A tyrosine in a surface loop is the landmark of this site on the probable endopeptidase p60 from Clavibacter sp. A helical minibinder of 92 residues gathers several side chains around it and extends onto the neighboring loops and strands. All structures and binding effects described here are computational estimates, untested by experiment.

Target: MAFAKKQVLARKPYVWGDEGPNTFDCSGLVYAAYRSAGLGWPNWDRLNSSLYFSYTKHVPLSQLEPGDLLFYSYKGTVNTIHHISIYAGNGMMWEANSKDKGLLFSNIYSVKGLMPYGGRV

Starting binder: QSLLELLRFFRRMARILRGLRAYFRRNGRFPPSVKEGFRRMAREDKSEDMRHFAHSMLAVFDYESEIEALLDSHIAIAERGERAILELLRAQ

Predicted starting complex, target first:
């Protein structure tokens, strides 16, 4: 969480395919934040958003804790997941959204398609 | 998005959902028009955040066996958001 907050406060830009240190996409921010905290899985490489959904324990939104992952889909299905973010608590998230919006601290309903379960690494 | 806009969003979200929960608890079912109400909100609400919220709520109604628990989850999120924003505003 502290890593993602720092990147947002530094106003680092969104670039598709990137995981830092200077530019990020949505799943790249998740990868970099978890690597910086020593979390995740042994010897893992970065995942796309759908693989994060497949590899995490699914948690109802009421049970989310800061650091858990949020997923956004066009059709409610794993293969239509288009965005991933890090829950910050209190209905808020850290995200790398798009090159037009960048890295943001935003409410979890600010992106279309919030899935009813988040993921715990 | 300003703190006041976030506060208004979470308050409106919570009010709508608490109303639906109260209806469900009294009647054993949601109002017959609840899905169409959320469809209209998703298309037409002036607030983009409200449109996204409405879209997410339509998915909740596809989980019929879990719908009350999922509704409670969204209420909890809205109430936590409201409290946190009120604390930030008082600190200013």
């Amino acid at each position: 969480m502290a890593f993602a907050k720092k990147q947002v406060l530094a106003r680092k830009p969104y670039v598709w395919g990137d995981e830092g240190p200077n530019t990020f996409d949505c799943s790249g921010l998740v990868y970099a934040a978890y690597r910086s905290a020593g979390l995740g899985w042994p010897n893992w490489d970065r995942l796309n958003s759908s693989l994060y959904f497949s590899y995490t324990k699914h948690v109802p939104l009421s049970q989310l804790e800061p650091g858990d992952l949020l997923f956004y889909s066009y059709k409610g299905t794993v293969n239509t997941i288009h965005h991933i973010s890090i829950y910050a608590g209190n209905g808020m998230m850290w995200e790398a959204n798009s090159k037009d919006k960048g890295l943001l601290f935003s409410n979890i309903y600010s992106v279309k398609g919030l899935m009813p379960y988040g993921g715990r690494v | 998005q300003s703190l006041l806009e976030l506060l208004r969003f979470f308050r409106r979200m919570a009010r709508i959902l608490r109303g639906l929960r109260a209806y469900f608890r009294r009647n054993g079912r949601f109002p017959p028009s609840v899905k169409e109400g959320f469809r209209r909100m998703a298309r037409e609400d002036k607030s983009e955040d409200m449109r996204h919220f409405a879209h997410s709520m339509l998915a909740v109604f596809d989980y019929e066996s879990e719908i009350e628990a999922l509704l409670d989850s969204h209420i909890a999120i809205a109430e936590r958001g409201e409290r946190a924003i009120l604390e930030l505003l008082r600190a200013q």

The tyrosine is the target's Tyr109, contacted by binder helices 1, 3 and 4. Every mutation is made in the binder, on the best design so far.

The first design carries F10L. Phe10, in helix 1, rests against target Gly91. Should this mutation be made, recognition of the target is predicted to continue essentially unaltered. Leu10 finds no steady partner and binder Leu6 leaves target Met92, suggesting that these contacts contribute little here. The starting design is retained.

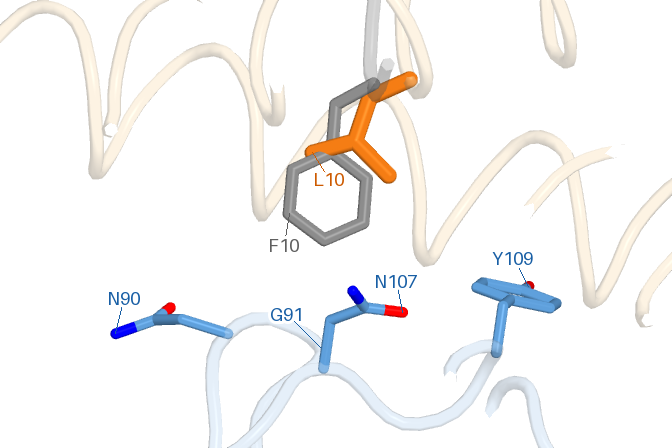
F10L near target Gly91, Asn107 and Tyr109, with the old side chain gray, the new one orange and target residues blue. Dashes in these pictures mark polar contacts in a single prediction; the text follows the consensus of the predictions, so the two can differ.

The next design combines L6A and S73L. Leu6, in helix 1, lies against target Met92 and Asn107; Ser73, in helix 4, touches target Leu61 and hydrogen-bonds to Ser62. In this variant, the binder's predicted hold is far weaker, and no reliable bound arrangement emerges. Lost packing at position 6 or a lost hydroxyl at 73 could be responsible. Both mutations are discarded.

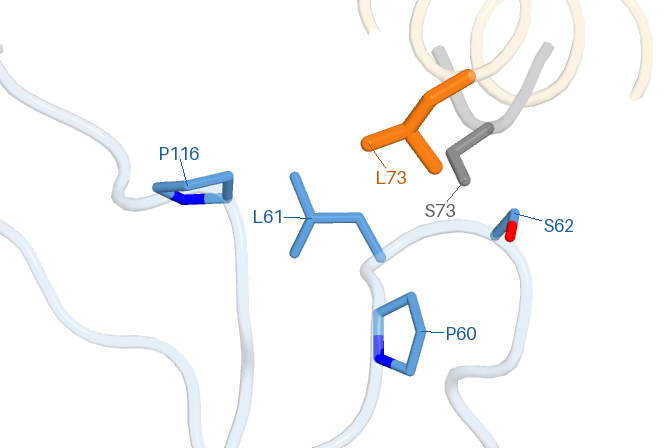
S73L beside target Leu61 and Ser62.

Now consider D49N with H74G. Asp49, in helix 3, hydrogen-bonds to target Asn107, while His74, in helix 4, contacts Tyr109 through both packing and a hydrogen bond. On this prediction, the pair would make binding much weaker, and it is dropped. The binder cannot be placed with confidence. Removing a charge may matter, as may exchanging a ring for helix-destabilizing glycine.

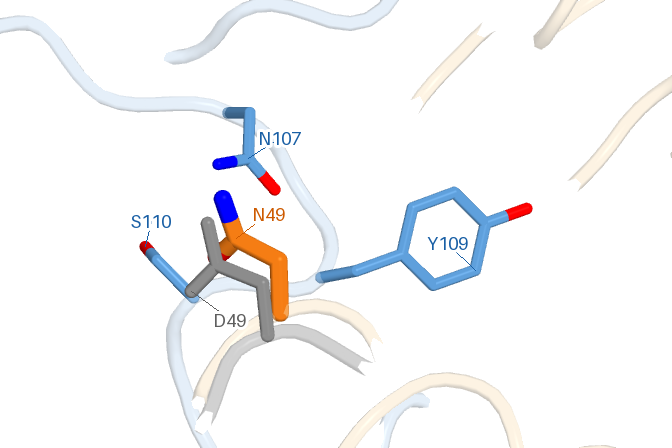
D49N overlaid on the earlier pose, near target Asn107, Tyr109 and Ser110.

A76Q and G81A both alter helix 4, where Ala76 grazes target Ser62 and Gly81 grazes Asn90. With both made, recognition is expected to improve. The new side chains remain peripheral, although binder Phe10 now meets target Asn107 and Tyr109, and binder Ile77 leaves Tyr109. Alanine may steady the helix better than glycine, but neither mutation is tested alone. This becomes the best design so far.

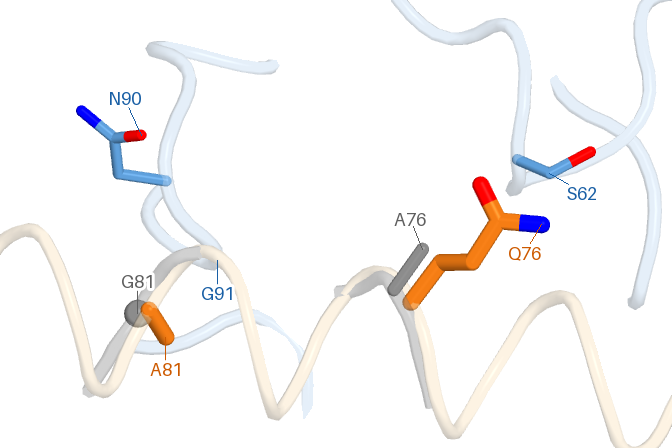
G81A and A76Q with target Ser62, Asn90 and Gly91.

I77G removes a helix 4 side chain that nestles against target Leu61 and Ile108. The variant's modeled hold is far weaker, with no dependable pose, so isoleucine stays. Glycine probably both vacates a hydrophobic contact and loosens the helix.

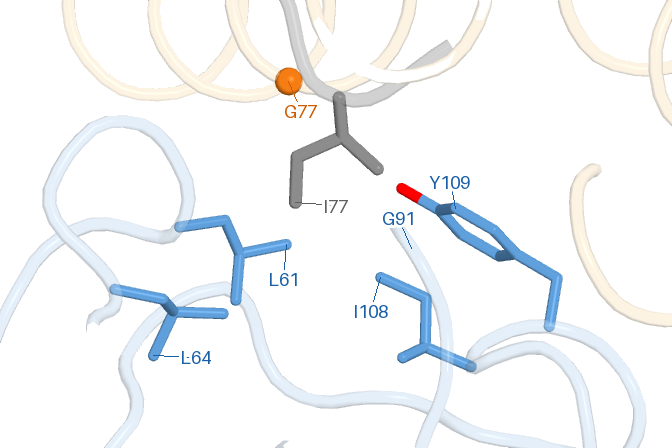
I77G near target Leu61, Ile108 and Tyr109.

One turn along, R80Y replaces an arginine that only brushes target Ser62 and Asn90. By this estimate, R80Y would make binding much weaker, and it is set aside. The binder's placement becomes uncertain, a result that such light contacts do not explain.

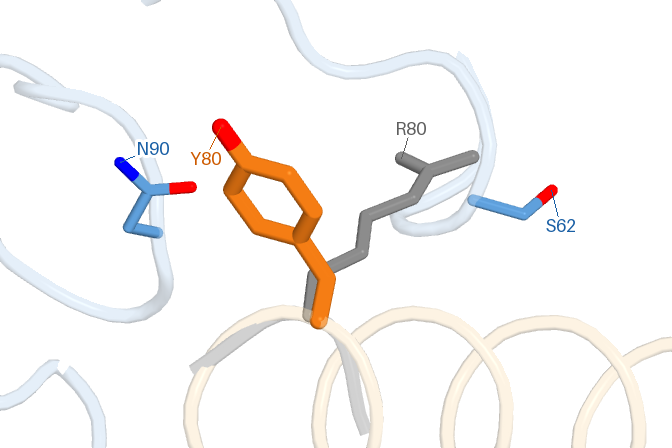
R80Y overlaid on the earlier pose, beside target Ser62 and Asn90.

A84T changes the helix 4 alanine lying against target Asn90. Should it be made, predicted recognition deteriorates. Thr84 adds a hydrogen bond to Asn90, but binder His52 loses its bond to the backbone of Tyr109. Threonine's branched side chain may suit the helix poorly, and the new bond evidently does not compensate. Alanine is kept.

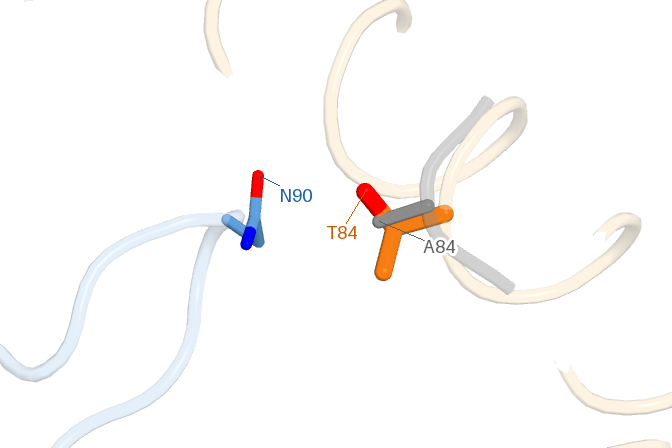
A84T beside target Asn90.

D49H and H74L revisit the aspartate bonded to target Asn107 and the histidine bonded to Tyr109. In this variant, the computed hold is far weaker, and no convincing complex forms. Leucine favors helices, so glycine's flexibility cannot account for both results at this pair of positions. At least one original side chain seems important, and both stay.

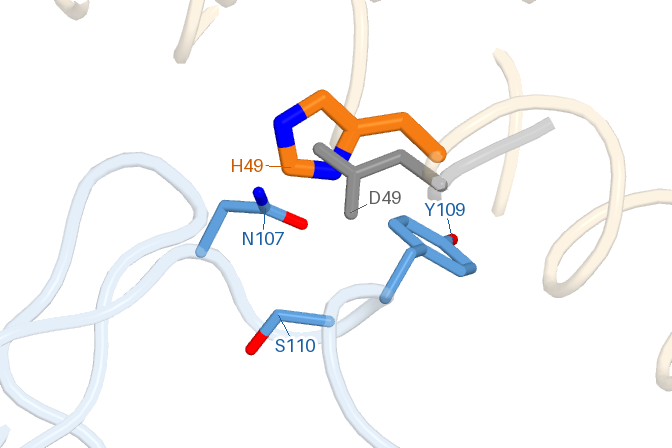
D49H overlaid on the earlier pose, near target Asn107, Tyr109 and Ser110.

A59I enlarges a helix 3 residue that has no lasting contact with the target. On this prediction, it would make binding stronger. Ile59 reaches target Gly76 and Gly113, whose lack of side chains plausibly lets a nonpolar group settle close to the backbone. Binder His55 also gains a hydrogen bond to the backbone of target Tyr74, and binder Tyr63 meets Tyr117. This is now the best design so far.

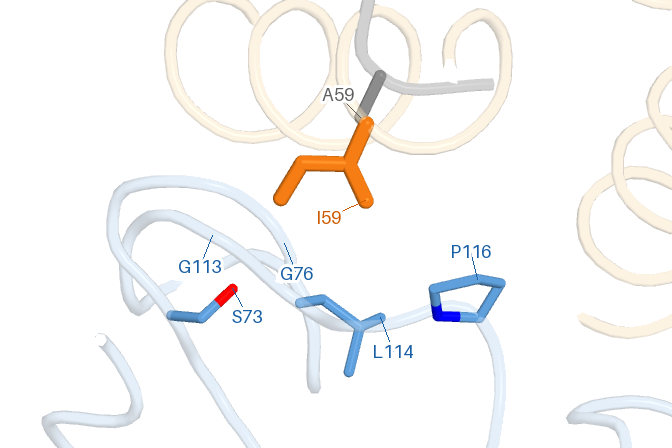
A59I among target Gly76, Gly113 and Leu114.

I59N puts an amide in place of the isoleucine covering those glycines. With this change, recognition is expected to deteriorate sharply, and the pose is no longer trustworthy. Asparagine is less favorable than either alanine or isoleucine, perhaps because burying it costs hydration without supplying hydrogen-bond partners. Ile59 remains.

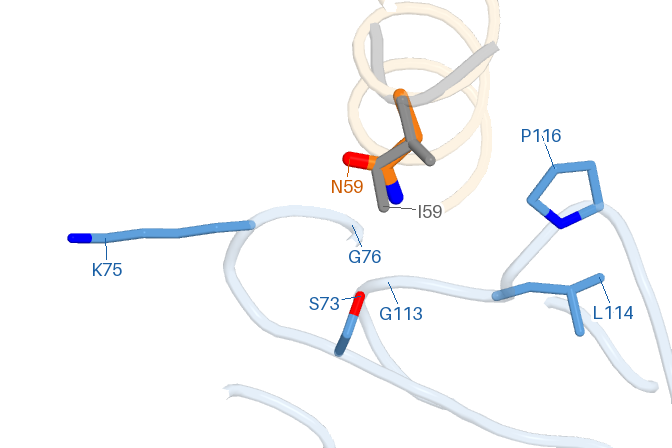
I59N overlaid on the earlier pose, near target Gly76 and Gly113.

A81H introduces a ring where alanine skims target Asn90 and Gly91. The variant's predicted hold is about the same. His81 lies against both and hydrogen-bonds to Tyr87 and the Gly91 backbone, but binder His74 loses its bond to Tyr109, and binder Phe10 leaves Asn107. Gains and losses may cancel, and the mutation is not adopted.

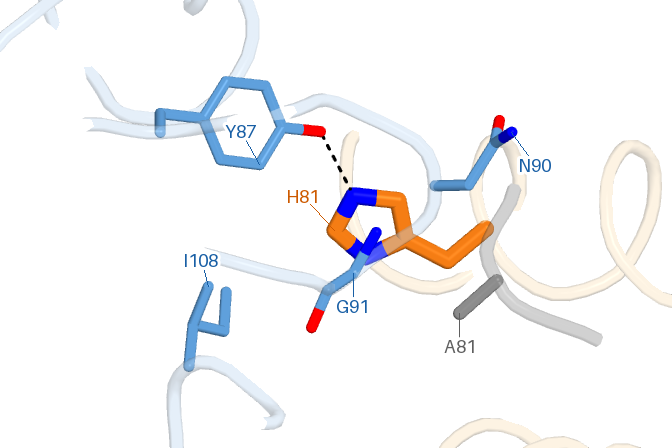
A81H with target Tyr87, Asn90 and Gly91.

Q1N shortens the binder's N-terminal glutamine, which hydrogen-bonds to target Asn107. As modeled, it would make binding little different. Asn1 has no stable contact, so a bond from this presumably mobile terminus appears to be worth little. Glutamine stays.

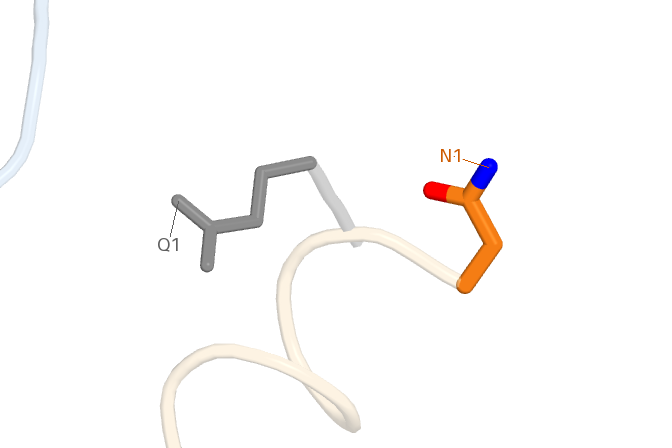
Q1N, with the old binder overlaid on the new pose and no target residue close enough to draw.

S56F and S73E replace two serines. Ser56, in helix 3, touches target Leu114 and hydrogen-bonds to its backbone; Ser73 rests on target Ser62. Should both be made, predicted recognition deteriorates greatly. Phe56 contacts Tyr109, Leu114 and Pro116, and Glu73 still meets Ser62, but the backbone bonds made by binder residues 52, 55 and 56 disappear. Added bulk at either position may displace the binder. Neither mutation is kept.

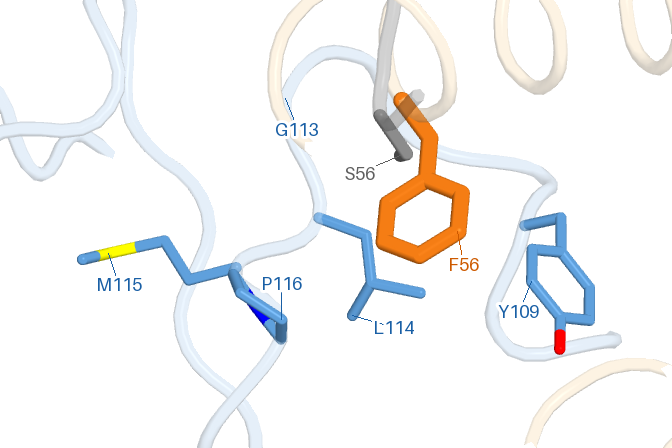
S56F near target Tyr109, Leu114 and Pro116.

M13W alters a helix 1 methionine that lies on target Tyr109. In this variant, the expected hold is much weaker. Trp13 still touches Tyr109, but binder Phe10 loses both that residue and Asn107. The rigid indole may crowd a space that flexible methionine fits, and methionine is retained.

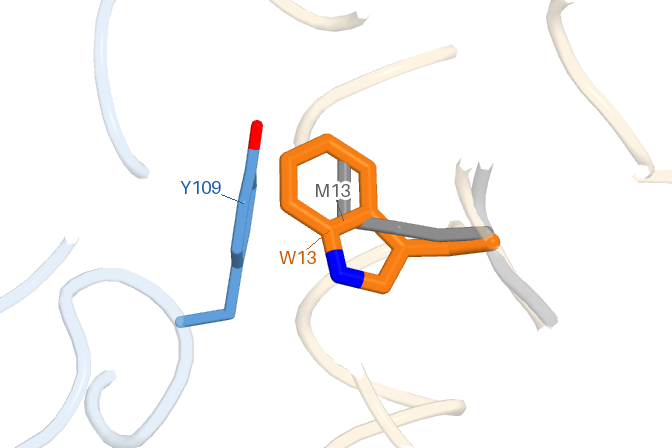
M13W against target Tyr109.

M13S shrinks the same Tyr109 partner, while S73L replaces the serine next to target Ser62. On this prediction, the pair would make binding far weaker, with no well-defined pose, and it is rejected. Serine may leave Tyr109 poorly covered. However, every design that enlarges binder Ser73 also fares badly, so the cause remains ambiguous.

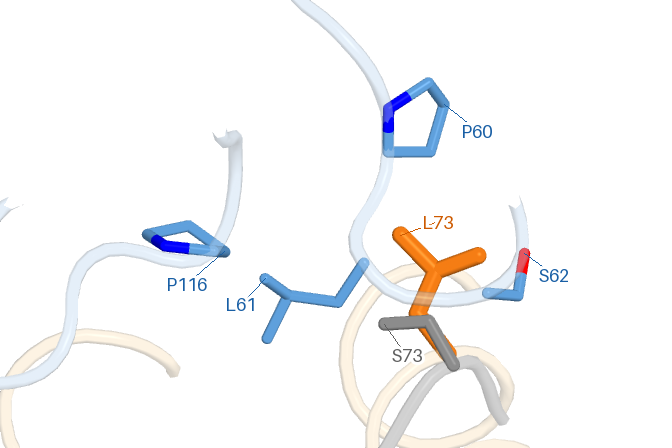
S73L beside target Leu61 and Ser62.

F10W enlarges the helix 1 ring that now contacts target Asn107 and Tyr109. Should it be made, recognition is predicted to improve. Trp10 spans Gly91, Ile108 and Tyr109, and binder Ser73 gains hydrogen bonds to the backbone of Leu61 and Ser62, although binder His74 loses its bond to Tyr109. Since leucine was neutral here in the starting design, the benefit may come from the indole's broader reach. The mutation is kept.

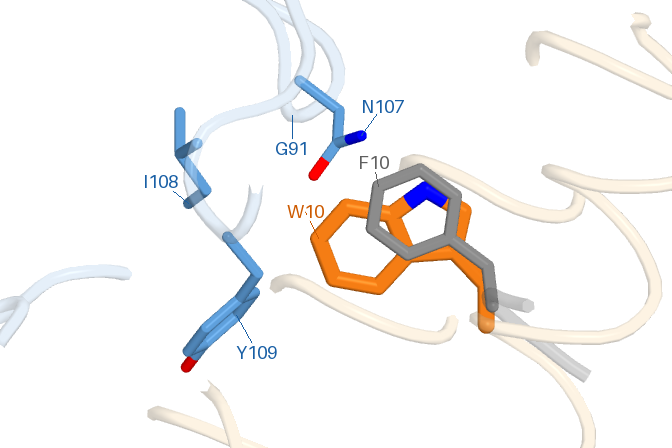
F10W with target Gly91, Ile108 and Tyr109.

The best design overall thus carries F10W, A59I, A76Q and G81A. It has a confidently modeled interface and is predicted to bind far better than the starting design.

Final binder: QSLLELLRFWRRMARILRGLRAYFRRNGRFPPSVKEGFRRMAREDKSEDMRHFAHSMLIVFDYESEIEALLDSHIQIAERAERAILELLRAQ

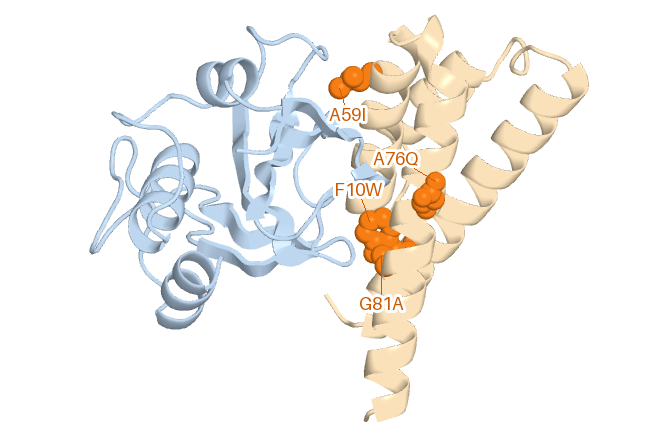
The final complex, with the target pale blue, the binder pale orange and side chains that differ from the start shown as orange spheres.

For this target, the predictions favor close nonpolar packing: a broad aromatic at binder position 10 and flexible methionine at 13 beside Tyr109, isoleucine at 59 over the loop glycines, and isoleucine at 77 against Leu61. They also favor retaining Arg80 and Ala84. Mutations made only in pairs give more tentative support to Leu6, Asp49, His74, Gln76, Ala81 and the small serines at 56 and 73, which bond to the target backbone.

The changes to avoid, on these estimates, are a bulky ring at 13 or 80, a polar amide at 59, glycine at 77 and threonine at 84. An extra hydrogen bond at the edge of the site brings no predicted gain when contacts around Tyr109 are given up for it.